# Pairing a minibinder with the strand of an ABM domain

An exposed β-strand offers backbone hydrogen bonds that water already satisfies. To replace that water, a binder must align its own backbone while accommodating the greasy and charged side chains nearby. Here the strand belongs to an ABM domain-containing protein from Actinomycetes, and the binder has 73 residues. All structures and binding effects are computed rather than measured, and may be mistaken.

Target sequence: MDSHVLVIADVSCSPENAGEFGQVLHEFAAACRAEPGCLSYEVFRSEESPERYVSIERYADAAAFAAHRESGHFREIGLARLMPLTTARDVQMYDPPREVPPAGR

Starting binder: HDLTPAEAAERQRHSARARENRDIAASYGPLTDEVKIEVREDDRYYYFAVTFFAVDGITKVTPNFRIAKGAPI

The predicted pose of the binder on its target:
Amino acid sequence: MDSHVLVIADVSCSPENAGEFGQVLHEFAAACRAEPGCLSYEVFRSEESPERYVSIERYADAAAFAAHRESGHFREIGLARLMPLTTARDVQMYDPPREVPPAGR
Amino acid sequence: HDLTPAEAAERQRHSARARENRDIAASYGPLTDEVKIEVREDDRYYYFAVTFFAVDGITKVTPNFRIAKGAPI
Repeated sequence: MDSHVLVIADVSCSPENAGEFGQVLHEFAAACRAEPGCLSYEVFRSEESPERYVSIERYADAAAFAAHRESGHFREIGLARLMPLTTARDVQMYDPPREVPPAGR
Repeated sequence: HDLTPAEAAERQRHSARARENRDIAASYGPLTDEVKIEVREDDRYYYFAVTFFAVDGITKVTPNFRIAKGAPI
């Protein structure tokens, strides 16, 4: 398919929780990769700020992204285990590419 | 101040997209009423970064999109 939902999540935790955060985040990522609509889920840790992680996620379409947000692992790992450790979260979302309407009228 | 029909239609689609994007952003949690809009442009597009802020004080969600300027010349 030539369109998908791209999500870039920039998340931070307290420095003392960075190891635990990373372990839980990798567990979350593994569950996300098992979703039929998840095309990829990559996790990166900042070398200079080890309490900061970035995920780059691709979902087949908006419905796949909605299924991700409704999943059991989103609730049980994302909301229940990651969010309590999170101190800052900046989520960049790119809608599925829509063709710009023809300039005609 | 007068918009051409094409410009008016584009503004209306942008308003609908903004509502849709707020609904998507709200899937990350309840949002405040604060919205930050950053716009930049080149000769073909307006580029929008629309930031929504969650009530938790730690989460913000920024959908990005672009809208073509009128007909190409």

The binder's third strand pairs with target residues Arg89, Val91 and Met93, while its second helix lays Ile24 and Tyr28 against the target's Phe65 and Met93. Each mutant is compared with the parent sequence, the best design so far.

## The strand entrance and the loops

The mutant with tyrosine in place of Ile58 and glutamate in place of Thr59 shows greatly reduced predicted binding. In the parent, Ile58 rests against the target's Thr86 and Thr87, and Thr59 against its Arg89. The mutant cannot be placed reliably, and neither mutation can be blamed alone.

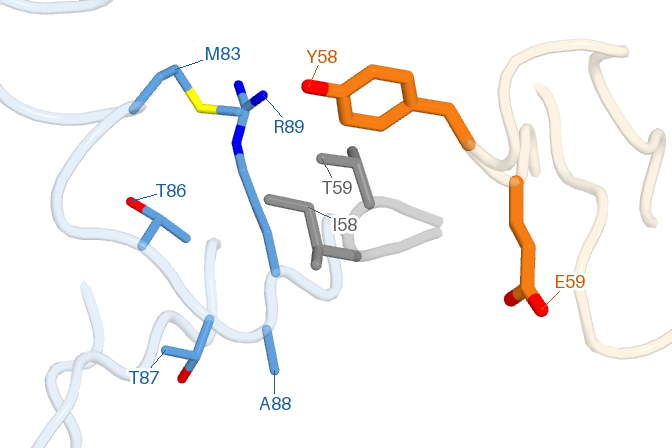
Tyr58 and Glu59 overlaid on the parent's pose near target Thr86, Thr87 and Arg89, with old side chains gray, new ones orange and target residues blue. Only one of the repeated predictions is pictured each time, with dashes for its possible hydrogen bonds; the description keeps to bonds found in a majority of the models.

Glutamate in place of Arg44, with tyrosine in place of Pro72, yields a binder predicted to grip far more firmly. Neither loop position touches the target steadily, before or after, so direct contacts do not explain the gain. The binder shifts, adding hydrogen bonds from Thr62 to target Gln92 and from Asn64 to the backbone of target Met93, while losing some contact with target Arg69. This becomes the parent sequence.

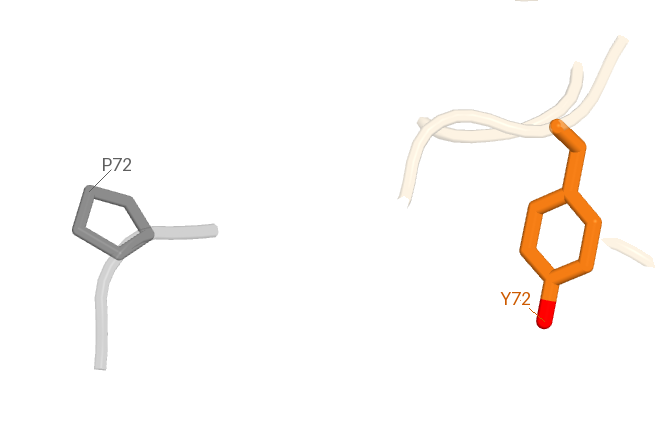
Tyrosine in place of Pro72, with the old binder overlaid on the new pose and no target residue nearby.

Modelled with the target, the mutant carrying lysine in place of Asp56 and glutamate in place of Arg66 seems a much weaker binder. Asp56 only grazes target Met83, and Arg66 has no stable partner, so the contacts leave unexplained why these charge reversals give no dependable pose.

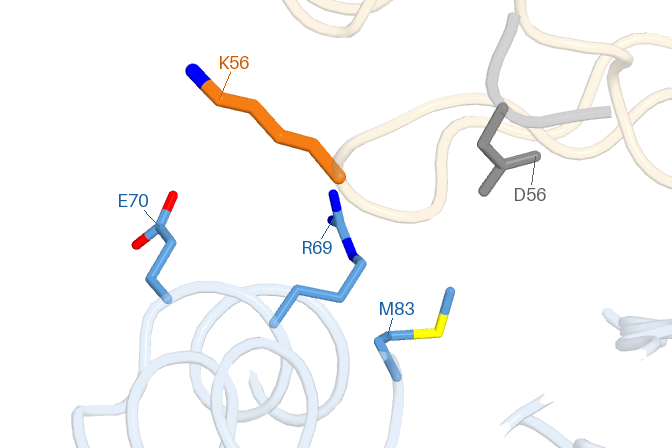
Lysine in place of Asp56, overlaid on the parent's pose near target Arg69, Glu70 and Met83.

## Where helix and strand meet the target

With valine in place of Ile24 and arginine in place of Lys60, the binder is expected to bind far less avidly. Ile24 lies against the target's Arg69 and Met93, and Lys60 forms a salt bridge with its Asp90. Both mutations are conservative, yet no convincing complex emerges.

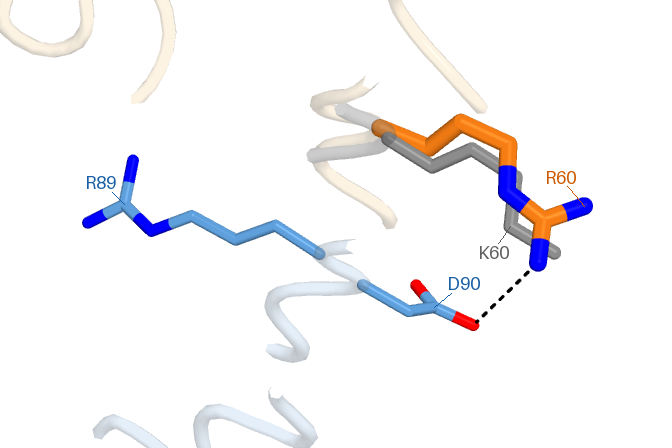
Arginine in place of Lys60, beside target Arg89 and Asp90.

Introduced alone, valine in place of Ile24 is a large setback for predicted binding. The pose is again uncertain, suggesting that isoleucine's extra carbon is needed to fill the space beside target Met93. This mutation could account for the previous result, leaving arginine at position 60 unjudged.

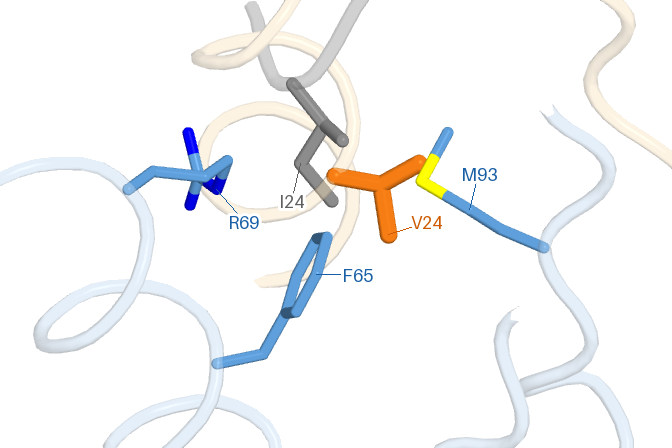
Valine in place of Ile24, overlaid on the parent's pose near target Phe65, Arg69 and Met93.

The mutant with arginine in place of both Glu20 and Pro63 shows reduced predicted binding. Position 20 makes no lasting contact either way. Arg63 trades proline's packing against target Met93 for a salt bridge to target Asp95, and the pose shifts. Repulsion from the target's nearby Arg98 may offset that new bridge.

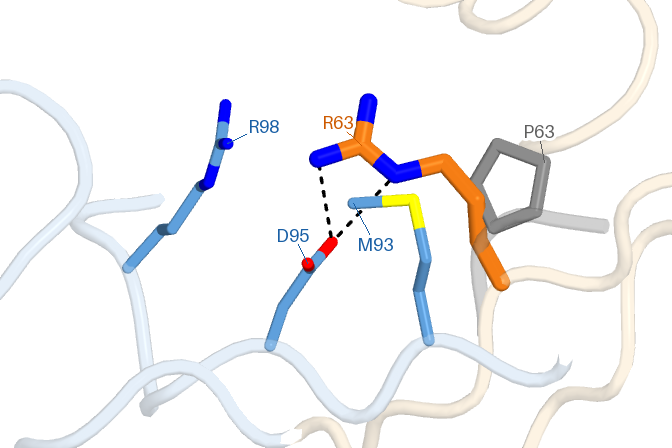
Arginine in place of Pro63, among target Met93, Asp95 and Arg98.

Leucine in place of Val61, with valine in place of Phe65, yields a binder modelled to grip far less firmly. In the parent, Val61 meets the target's Val91 and Met93, and the binder's Phe65 meets target Pro96. The mutant has no trustworthy pose despite staying hydrophobic, so shape probably matters at one or both positions.

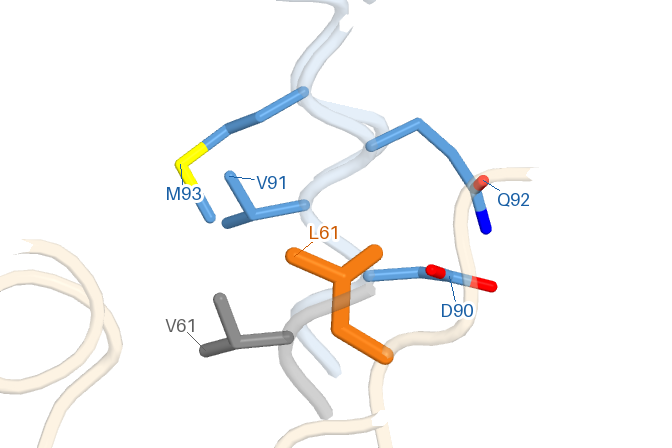
Leucine in place of Val61, overlaid on the parent's pose near target Val91 and Met93.

## Along the paired strands

Modelled in the complex, the mutant with histidine in place of Asn64 seems a stronger binder. His64 keeps the hydrogen bond to target Gln92, the backbone pairing with Met93 and the packing against Tyr94. It gives up asparagine's side-chain bond to the Met93 backbone but pairs with target Asp95, and this longer pairing may explain the gain. The mutation is carried forward.

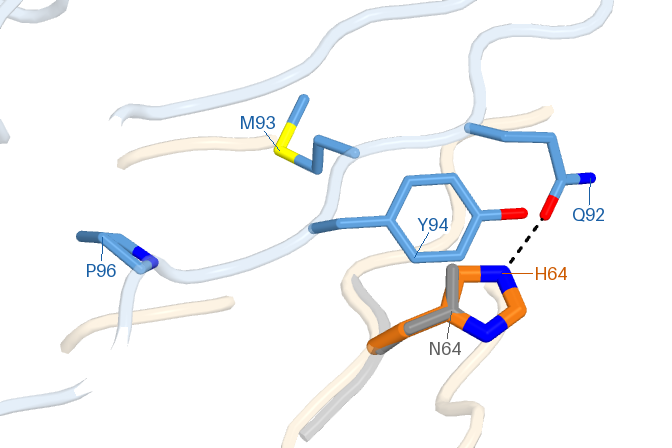
Histidine in place of Asn64, beside target Gln92, Met93 and Tyr94.

With tyrosine in place of Lys60, the binder is predicted to bind far less avidly. Lysine pairs its backbone with the target's Arg89 and Val91 and bridges to Asp90, whereas the mutant finds no reliable placement. A rigid aromatic ring may fit this polar spot poorly.

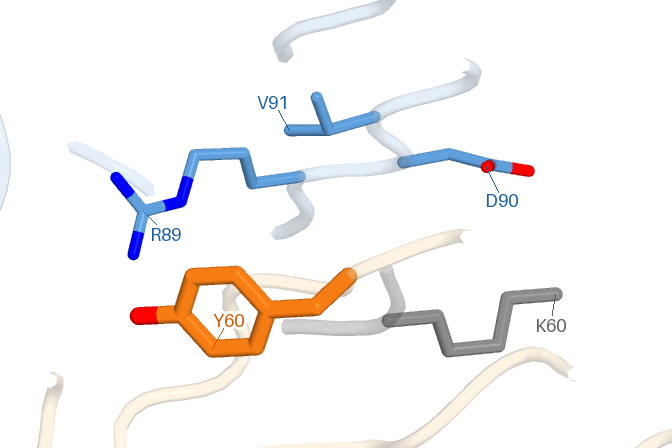
Tyrosine in place of Lys60, overlaid on the parent's pose near target Arg89, Asp90 and Val91.

Introduced together, methionine in place of Gln12 and glutamine in place of Lys60 improve predicted binding. Position 12 has no steady target contact in either form. Gln60 keeps the backbone pairing without the salt bridge to target Asp90, so that bridge appears dispensable. The contacts do not reveal which mutation helps, and both join the parent sequence.

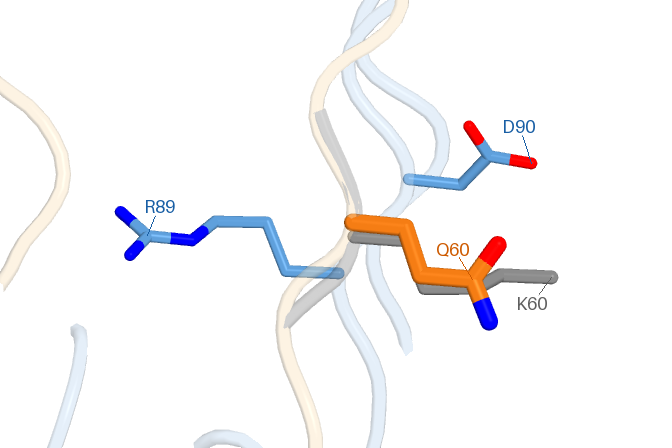
Glutamine in place of Lys60, beside target Arg89 and Asp90.

## Around the target's Arg89

The mutant with leucine in place of Tyr28 and tyrosine in place of Arg66 shows reduced computed binding. Tyr28 touches the target's Phe74, Arg89, Val91 and Met93 and hydrogen-bonds with Arg89, while the smaller leucine reaches only Phe74 and Val91. Tyr66 merely brushes target Pro97, against which arginine sits snugly. Either loss could matter.

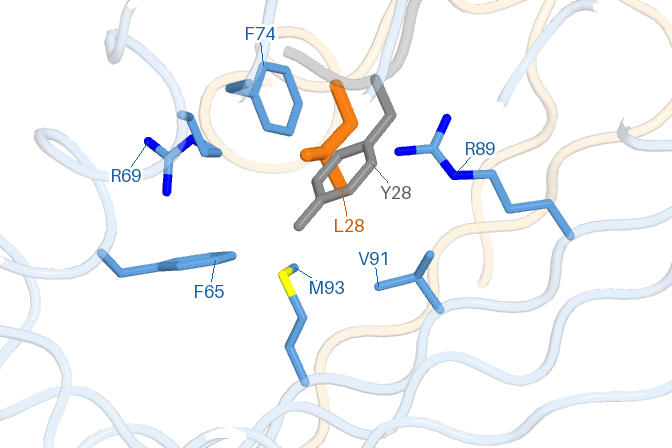
Leucine in place of Tyr28, among target Phe74, Arg89, Val91 and Met93.

Arginine in place of Tyr28, with glutamate in place of Thr59, yields a binder expected to grip much less firmly. Both original residues hydrogen-bond with target Arg89, and the mutant cannot be positioned with confidence. A positive charge plausibly suits neither that arginine nor the greasy patch beside it.

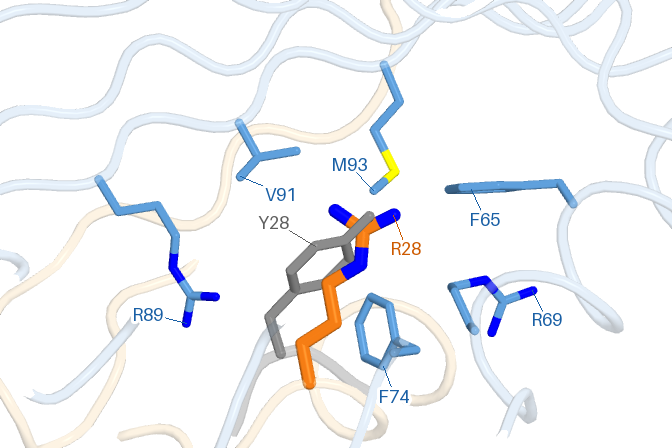
Arginine in place of Tyr28, overlaid on the parent's pose near target Phe74, Arg89 and Val91.

The mutant with glutamate in place of Thr59 and lysine in place of Ala68 seems, as modelled, a weaker binder. Glu59 exchanges a hydrogen bond for a salt bridge with target Arg89, but the binder's Tyr28 loses its own bond to that residue. Lys68 also gives up alanine's contact with target Val100. The new charge pair apparently cannot cover these losses.

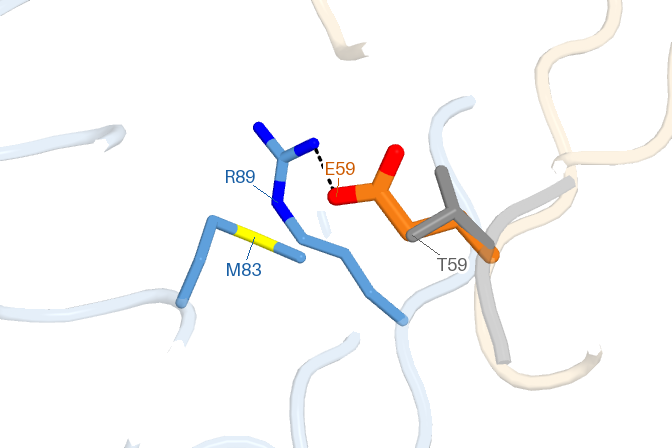
Glutamate in place of Thr59, near target Met83 and Arg89.

## The rim of the interface

With phenylalanine in place of Pro63, the binder is predicted to bind about as before. The ring settles against target Met93, which proline now only skims, but the added contact brings no evident benefit. The parent sequence keeps proline.

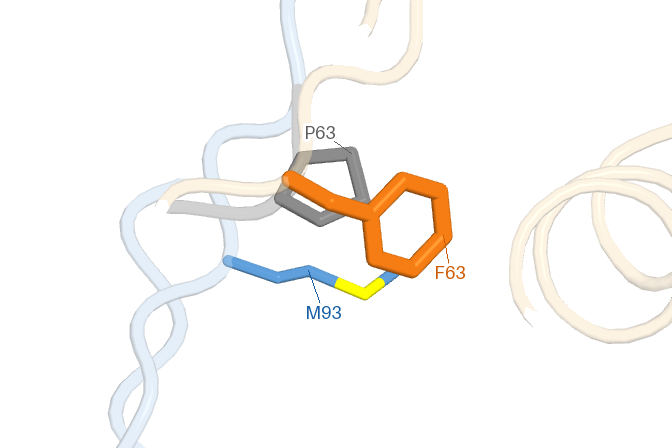
Phenylalanine in place of Pro63, beside target Met93.

Introduced together, tryptophan in place of Ser27 and tyrosine in place of Thr59 are a setback for predicted binding. Trp27 leans on target Arg69 and Glu70, and Tyr59 on target Arg89, but the original hydrogen bonds to both arginines disappear. The binder's Tyr28 also loses contact with target Val91 and Met93, perhaps displaced by the added bulk.

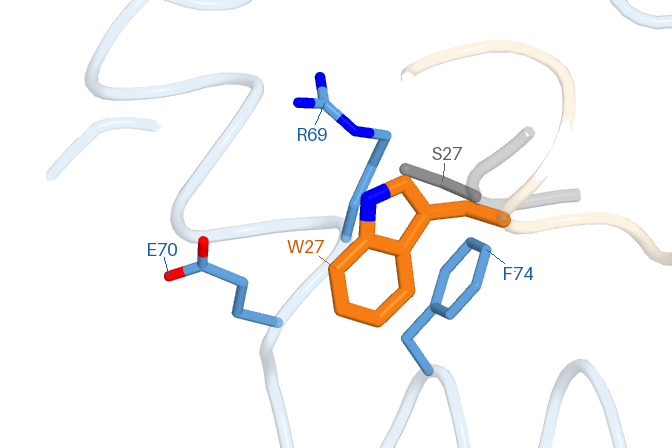
Tryptophan in place of Ser27, near target Arg69, Glu70 and Phe74.

The mutant with glycine in place of Tyr45 and leucine in place of Arg66 shows essentially unchanged predicted binding. Position 45 loses a glancing touch with target Arg98, and position 66 exchanges packing against target Pro97 for faint contact with Arg98. These contacts seem to contribute little, and neither mutation is kept.

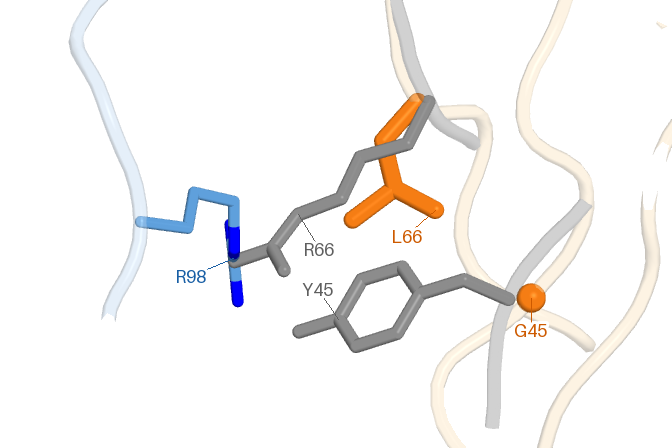
Leu66 and Gly45 with target Arg98, the old binder overlaid on the new pose.

Glutamate in place of Ile58, with isoleucine in place of Thr62, yields a binder computed to grip less firmly. Both positions keep their backbone pairing, and Ile62 still touches target Gln92. Glu58 retains target Thr87 but loses Met83 and Thr86, making lost hydrophobic packing the likelier cause, although no mutant isolates it.

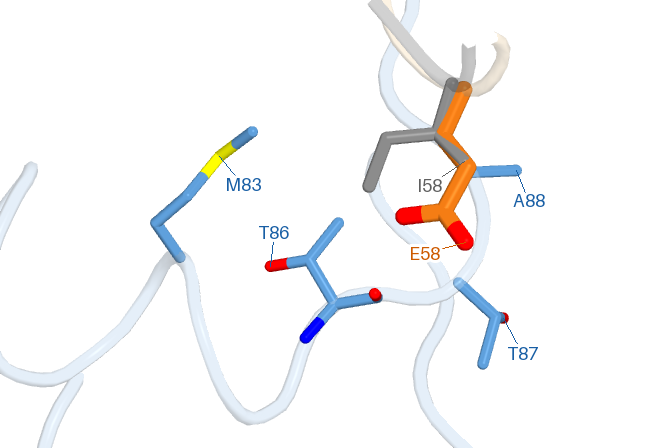
Glutamate in place of Ile58, near target Met83, Thr86 and Thr87.

## The whole interface

The best design carries Met12, Glu44, Gln60, His64 and Tyr72. It has a confidently modelled interface and is predicted to bind far better than the starting binder.

Final binder: HDLTPAEAAERMRHSARARENRDIAASYGPLTDEVKIEVREDDEYYYFAVTFFAVDGITQVTPHFRIAKGAYI

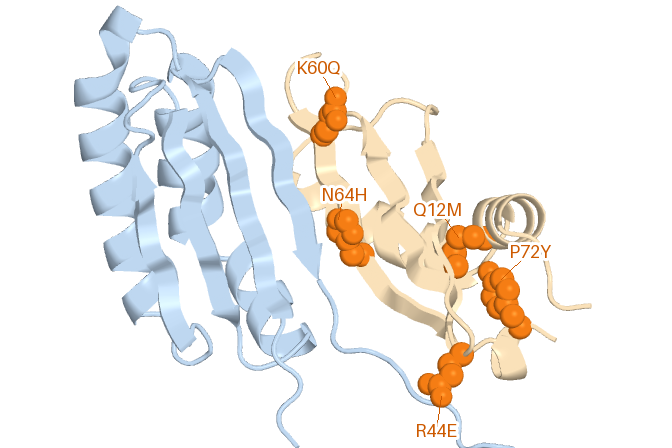
The final complex, with the target pale blue, the binder pale orange and side chains changed from the start as orange spheres.

The predictions favor a binder whose backbone at positions 58, 60, 62 and 64 pairs with the target from Arg89 to Asp95, with histidine at 64 and a flexible polar residue such as glutamine at 60. Beside that pairing, they favor closely fitted hydrophobic side chains: Ile24, Tyr28 and Val61 over the patch around target Val91 and Met93, and Ile58 against target Met83. Small hydroxyl residues at 27 and 59 appear to suit the target's Arg69 and Arg89. Glu44 and Tyr72 are favored as a pair, despite lacking steady target contacts.

The clearest changes to avoid are shortening Ile24 to valine and putting tyrosine at 60. Less certainly, because the evidence comes from paired mutations, the predictions disfavor charge at 28 or 58, bulky rings at 27 or 59, reversing the charges at 56 and 66 together, and salt bridges gained at the expense of existing packing.